Target, the flagellar protein FliL from Sphingomonas: MRRSLLRALLPLVLVAADRGADIRGYITDRPIVYVDPIELPLFEGGTISGRMRVRLALQASDSNGALRLYQQRPEARSALLIALIDFDRAECGPLAPINAERMSGVLNRAMQRTGMSDARQVLILEVTSEPI

Starting nanobody, numbered sequentially along the chain: QVQLQESGGGLVQAGGSLRLTCALSERTSNLYAVGWFRQPPGKEREFVASLYWSSGNPHYTDSVKGRFTISRDNAENTLYLQMNSLKTEDTAVYYCAARSRSRGSDYGRIDYWGQGTQVTVSS

Folding the sequences together gives this model.
């Protein structure tokens, strides 16, 4: 039975998973784990008026921490999604600017509550909206 | 292109009221949201109030909630800001603003600005 397929898949899985760590063999000073984009409806009373799209990343403590965080991405994303739902209800209007300081605080507190100590900081990469 | 023209600014004593008016051009069918910003003396422009153009559902900055009311008149293509219980901190140039429904971009983007109207609240 051939085992070469298993060896080839392991490196590709680490690379294809879009990476908090530099797989090319050097430990980076600030490894990043990207979170899949989060999309939320924007409500205007009981009617959806648009969508908000938020792109986030997690800054890990080190490369080994980034690998652990990578495996926990679904749980991290779920916690960040819940925090964004609450933020969206309280802080968002159609022309009001995003309070980046408040958003960062809410997201970082949500990550702290998970106990994922490898996550040092949530990075807000992009916040966009699209009207309907 | 939407054109915005503010009016109704002036001098008023603290505790008084003013109503600002913003006339919008006939090309309002592509609007997503409209609102009011203000620039206090020596400060950056800040959000005051907005509404979704289709529903009229309003949003306010915390410092004006309960005192200011944004509204519109669809027949007149006119946006209003009713300002009650005015404070000296409300002294600013007030700007009408609008965002079109064109395509997605940075959250809170403003496509069109008026030229501003001065509101001065004396103690």

All structures and outcomes here are computed predictions, and none has been tested by experiment.

## Mutant 1

In the binder's CDR3, S100 grazes target P131, D106 grazes target V127 and T128, and I110 rests on target L95. Do S100G, D106M and I110V change predicted binding at all?

Result: Yes, they strengthen it, and this mutant becomes the parent sequence. M106 also brushes target S129, V110 eases off L95, and binder S54 gains a backbone hydrogen bond to target E44. Removing a charge beside the target strand may help, but no mutation is isolated.

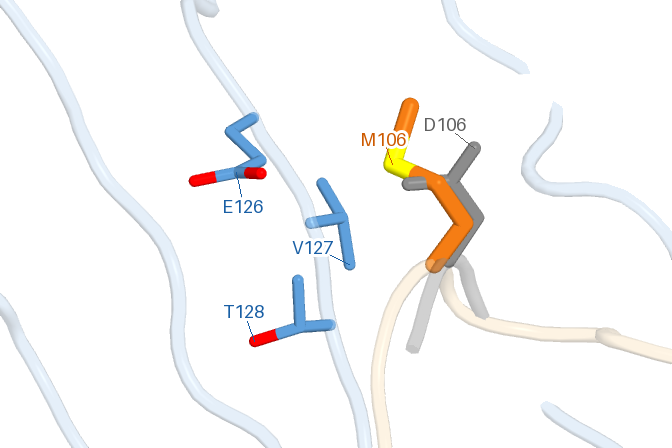
D106M near target E126, V127 and T128, with the old side chain gray, the new one orange and target residues blue. Throughout, dashed lines are the polar contacts of just the one model drawn; the text goes by what most predictions agree on, which may be fewer bonds.

## Mutant 2

Binder M106 skims target V127 to S129. Y107 nestles among target L42, M52, C92, I98 and that strand, hydrogen bonding to the G93 and V127 backbones. What happens with M106S and Y107D?

Result: Predicted binding decreases, and no reliable pose emerges. Small polar side chains probably suit this hydrophobic patch poorly.

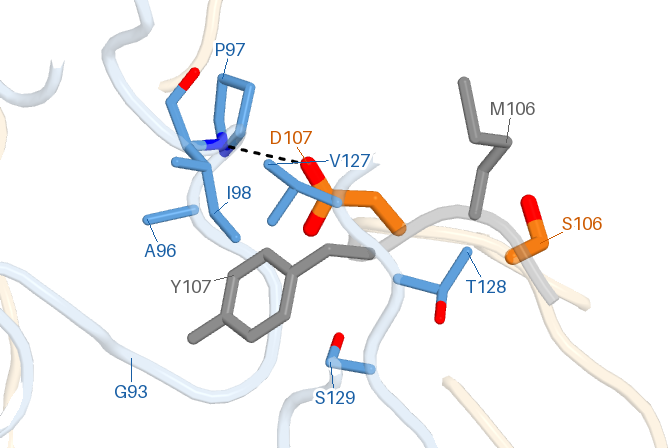
Y107D and M106S near target G93, I98 and V127 to S129.

## Mutant 3

CDR3 residue R101 lies against target P131 and hydrogen bonds to the I132 backbone. Is R101L a gain or a loss?

Result: A predicted loss. Leucine only grazes P131, and binder S54 loses its backbone bond to target E44. The likely cost is arginine's reach and ability to donate hydrogen bonds.

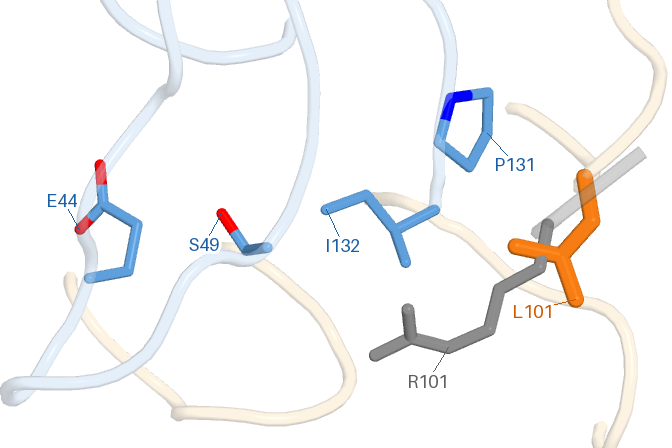
R101L with target P131, I132, E44 and S49.

## Mutant 4

In CDR2, S50 rests on target P94 and L95 and L51 brushes P94, while CDR3's Y107 fills the hydrophobic patch. Do S50G, L51E and Y107L favour binding or disfavour it?

Result: They strongly disfavour it in the prediction. The pose is uncertain, so contacts cannot show which mutation matters most.

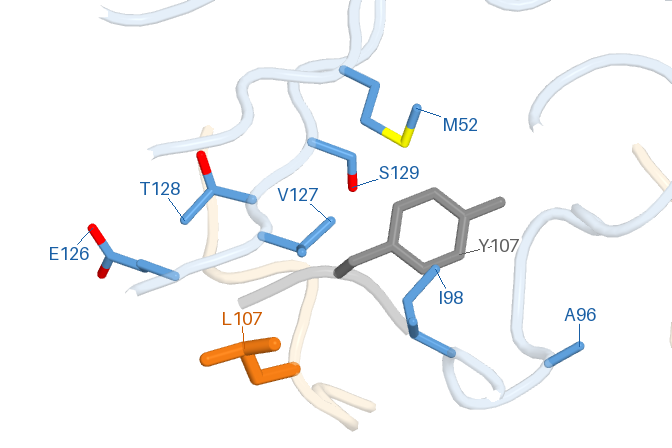
Y107L laid onto the parent pose, near target M52, I98 and V127.

## Mutant 5

Binder Y52 leans on target E44 and P94, while binder L51 and G100 graze target P94 and P131, respectively. How does a mutant with L51G, Y52F and G100N rank against the parent sequence?

Result: Far below it in predicted binding, with no dependable pose. Glycine at 51 may loosen CDR2, though the other mutations could contribute.

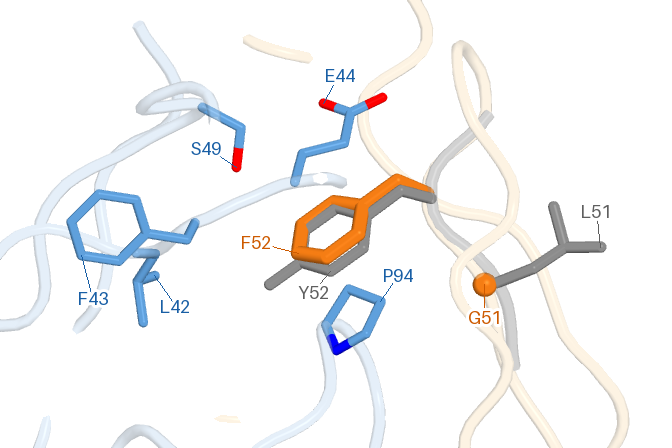
Y52F and L51G laid onto the parent pose, near target E44, S49 and P94.

## Mutant 6

S54 in CDR2 hydrogen bonds to target E44, and G108 in CDR3 skims target P94 to A96 and S129. Do S54I and G108R affect predicted binding?

Result: Yes, they weaken it, leaving the pose unresolved. Isoleucine lacks serine's hydroxyl, and arginine may crowd the target loop.

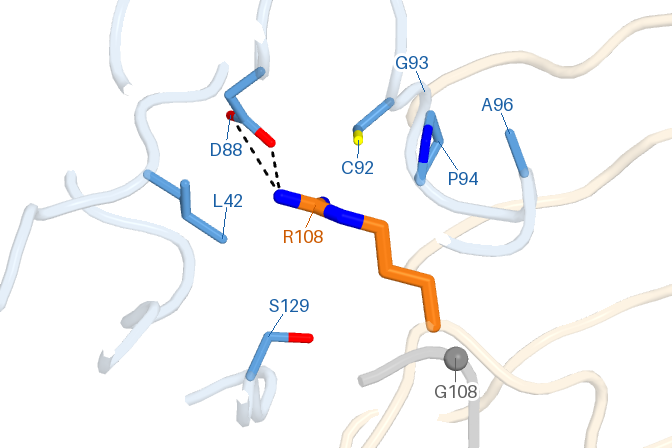
G108R near target C92, G93, P94, A96 and S129.

## Mutant 7

CDR3 residue G104 makes only light contact with target S129, E130 and P131. What happens when G104R is introduced?

Result: Predicted binding increases, making this the parent sequence. R104 forms a salt bridge with target E130, hydrogen bonds to T128 and lies against S129 and R53. These gains seem to outweigh the nearby positive charges of target R51 and R53. Binder Y52 also picks up target S49, while binder S54 loses its backbone bond to target E44.

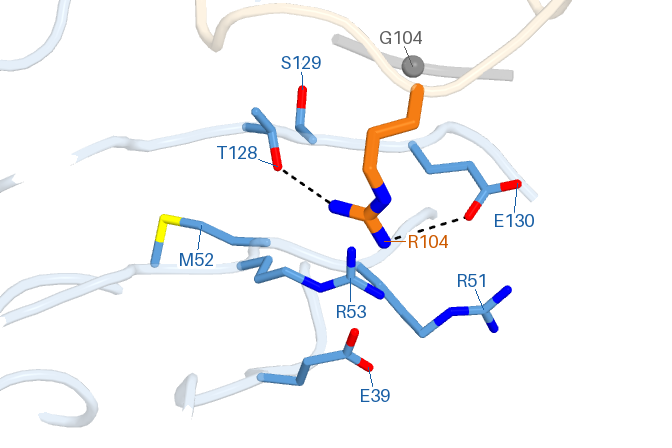
G104R among target R51, R53, T128, S129 and E130.

## Mutant 8

Binder Y107 still spans the hydrophobic patch and hydrogen bonds to the target G93 backbone. Is Y107L alone a gain or a loss?

Result: Seemingly a loss in predicted binding. Leucine keeps target I98 and V127, including the backbone bond to V127, but loses L42, M52, C92, G93, T128 and S129. It is probably too short to fill the site. Binder R104 also leaves target R53.

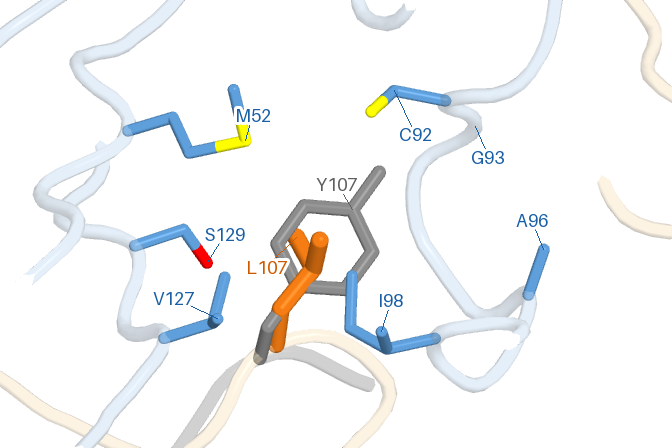
Y107L near target M52, C92, G93, I98 and V127.

## Mutant 9

In CDR1, Y32 sits against target S49 and P131, and V34 brushes target L95. Do Y32H and V34A favour or disfavour predicted binding?

Result: They disfavour it. H32 keeps P131 but loses S49, while A34 still brushes L95. The smaller ring may cover less surface, or alanine may support the loop less well.

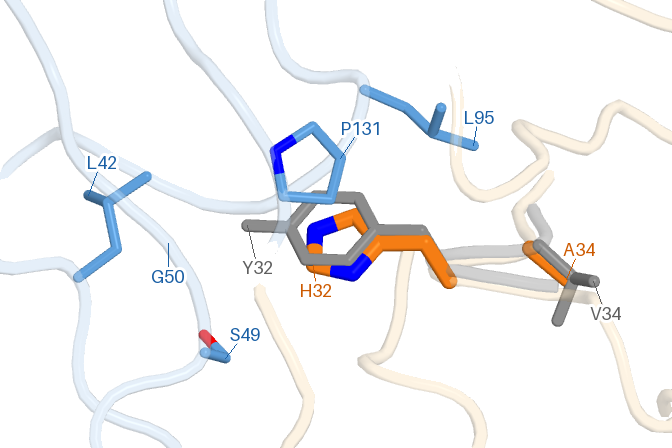
Y32H and V34A near target S49, L95 and P131.

## Mutant 10

In CDR2, L51 grazes target P94, Y52 contacts target E44, S49 and P94, and S54 hydrogen bonds to E44. Where do L51W, Y52D and S54L place the mutant?

Result: Far below the parent sequence in predicted binding, without a trustworthy pose. Aspartate may repel E44, and leucine cannot replace serine's side-chain hydrogen bond.

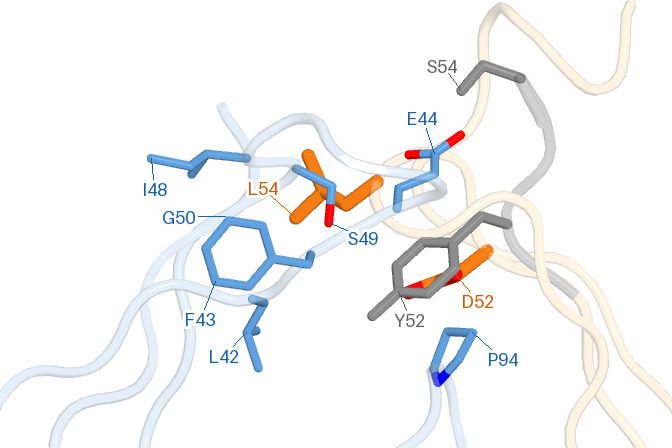
Y52D and S54L laid onto the parent pose, near target E44, S49 and P94.

## Mutant 11

Binder S50 touches target P94 and L95 and hydrogen bonds to the P94 backbone. Does S50N do anything to predicted binding?

Result: Not really, and the parent sequence stays. Asparagine reaches target G93 and bonds to the L95 and A96 backbones instead, while binder D62 loses a salt bridge with target R102. The gains and losses may cancel.

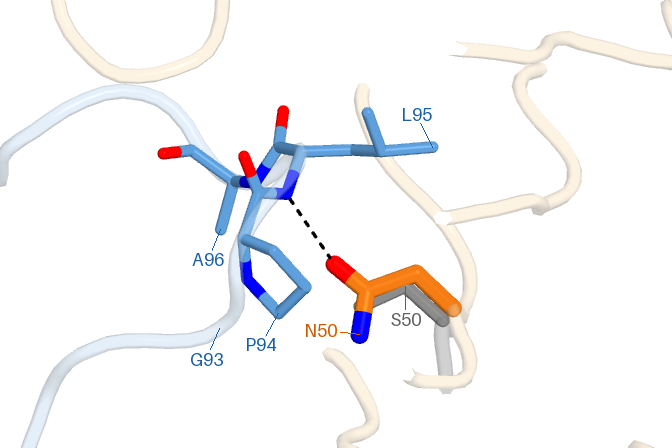
S50N beside target G93 to A96.

## Mutant 12

Binder Y107 occupies the patch around target L42, M52 and I98, and G108 skims target L95 and A96. What happens with Y107F and G108D?

Result: Predicted binding increases greatly, and this becomes the parent sequence. The pose shifts: F107 contacts target I98, A100, I124 and V127, while D108 has no steady partner. Binder Y32, N57 and R99 gain contacts with target P94, E44 and L95, respectively. Binder F47 leaves target P97, and binder S50 loses its hydrogen bond to P94.

Phenylalanine, lacking a hydroxyl, plausibly suits its new nonpolar surroundings, and replacing glycine may reshape CDR3. Neither mutation can be credited alone.

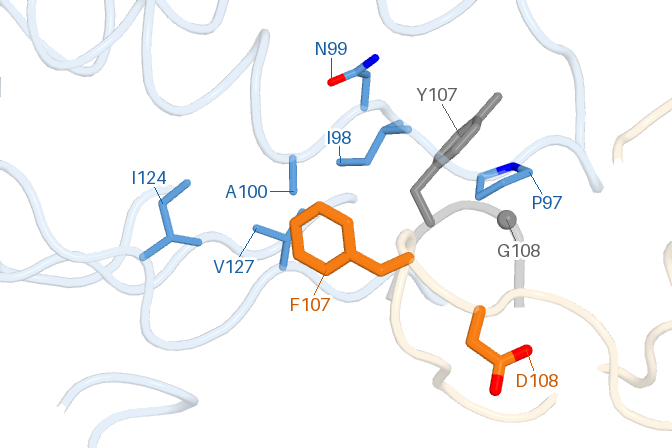
Y107F and G108D near target I98, A100, I124 and V127, with the old binder laid onto the new pose.

## Mutant 13

CDR3 residue S105 lightly touches target V127 and T128. Is S105V a gain or a loss?

Result: A predicted loss. Valine makes the same faint contacts, so they do not explain the drop.

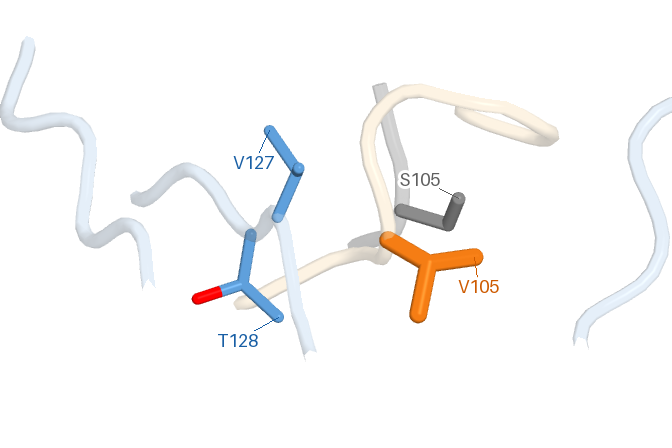
S105V beside target V127 and T128.

## Mutant 14

Binder Y32 hydrogen bonds to target S49 and touches P94 and P131. Binder A33 sits against target P94 and L95, and binder V110 grazes L95. Do Y32R, A33F and V110S favour or disfavour predicted binding?

Result: They strongly disfavour it, and no clear pose results. Phenylalanine may not fit alanine's space, and losing the tyrosine ring could add to the cost.

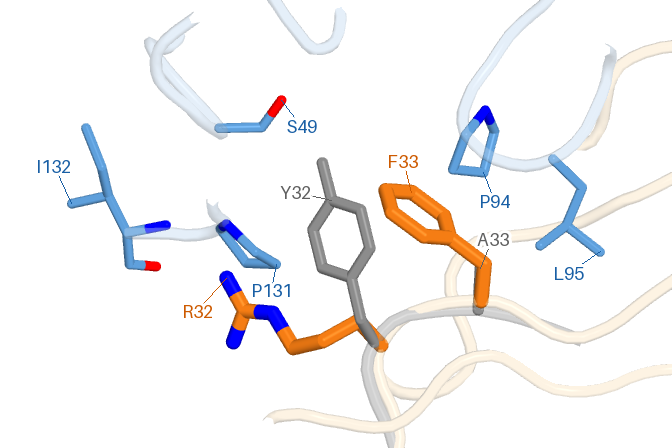
A33F and Y32R laid onto the parent pose, near target S49, P94, L95 and P131.

## Mutant 15

Binder G35 brushes target L95, S50 rests on target P94 and L95, and R104 now pairs backbone to backbone with target S129. How does a mutant with G35L, S50V and R104F rank?

Result: Far below the parent sequence in predicted binding, with its pose in doubt. Crowding around L95 and the loss of arginine are both possible causes.

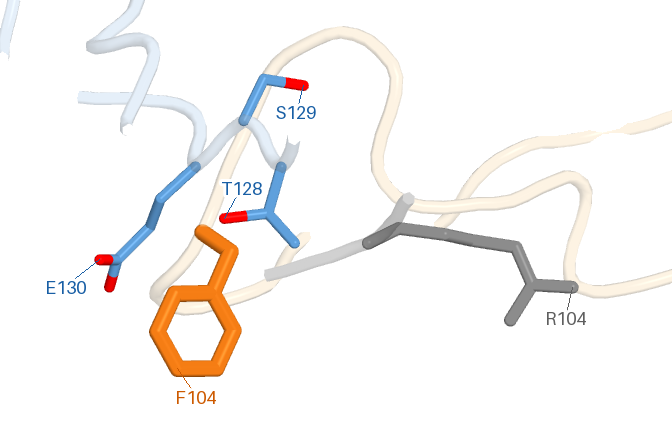
R104F laid onto the parent pose, near target T128, S129 and E130.

## Mutant 16

Binder R104 bonds through its backbone to target S129, and S105 skims target V127 and T128. Do R104G and S105V alter predicted binding?

Result: Yes, they weaken it sharply. Those contacts survive, though binder N57 no longer rests against target E44. Since S105V alone costs less, losing arginine probably adds to the damage.

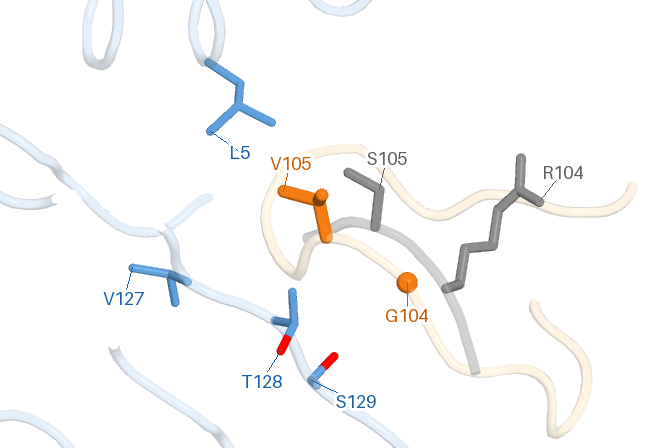
R104G and S105V near target V127 to S129, with the old binder laid onto the new pose.

## Mutant 17

Binder R104 holds the target strand at S129. What happens with R104W alone?

Result: Predicted binding decreases steeply. Tryptophan keeps the backbone bond and presses against S129, but binder Y32, R99 and R101 lose hydrogen bonds to target S49, the S129 backbone and the I132 backbone, respectively. The bulky ring may unsettle the surrounding interface.

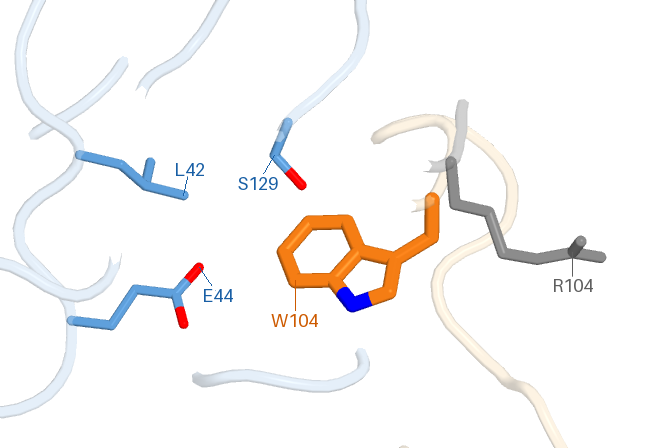
R104W with target L42, E44 and S129.

## Mutant 18

Binder R104 bonds to target S129, next to the target's acidic E130. Is the charge reversal R104D a gain or a loss?

Result: A large predicted loss. Aspartate only grazes S129. Binder Y32 loses target S49 and P94, and binder N57 loses its hydrogen bond to target E44, although binder F47 regains target P97. With neutral replacements also faring badly, arginine's positive charge or its influence on loop shape may be what matters.

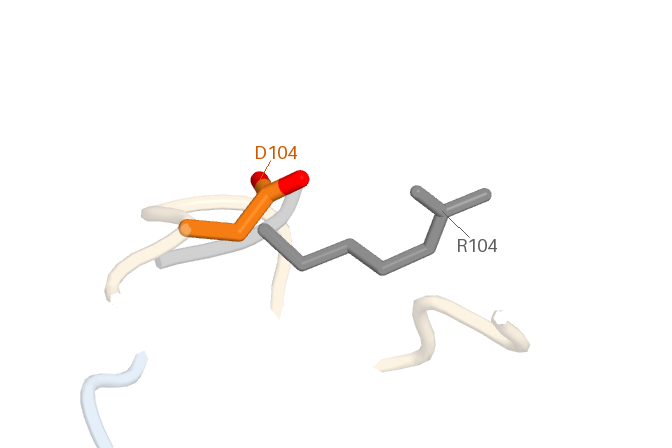
R104D, with the old binder laid onto the new pose.

## The final design

Mutant 12 is the overall best, predicted to bind far better than the start. It carries S100G, G104R, D106M, Y107F, G108D and V110 in place of I110.

Final sequence: QVQLQESGGGLVQAGGSLRLTCALSERTSNLYAVGWFRQPPGKEREFVASLYWSSGNPHYTDSVKGRFTISRDNAENTLYLQMNSLKTEDTAVYYCAARGRSRRSMFDRVDYWGQGTQVTVSS

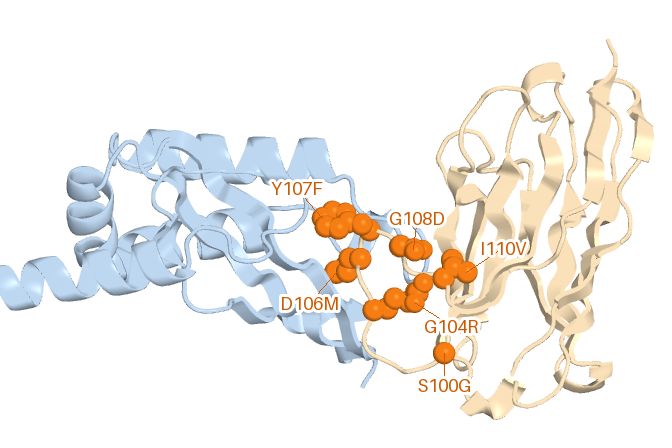
The final complex, with the target pale blue, the binder pale orange and side chains that differ from the start as orange spheres.

## What FliL wants from a binder

The predictions favour a CDR3 that pairs with the target strand at V127 to S129 and covers the adjacent hydrophobic surface. In the final pose, binder M106 takes over much of tyrosine's former site, against target L42, M52 and I98, while aromatic F107 reaches target A100 and I124.

They also favour arginines in this loop. Binder R99, R101 and R109 hydrogen bond to the target backbone, and R103 now makes the salt bridge with target E130. Arginine is the best residue tried at 104, although its final backbone contact does not explain why.

Around target P94 and L95, the modelled interface uses small binder residues at 33 and 50, with asparagine tolerated at 50, and aromatics at 32, 37, 47 and 52. Polar binder S55 and N57 hydrogen bond to target E44.

The predictions argue against replacing binder R104, against leucine at 101 or 107, and against valine at 105. Less certainly, since these mutations come in combinations, they disfavour bulk at 33 or 35 and acidic residues at 51, 52 or 107.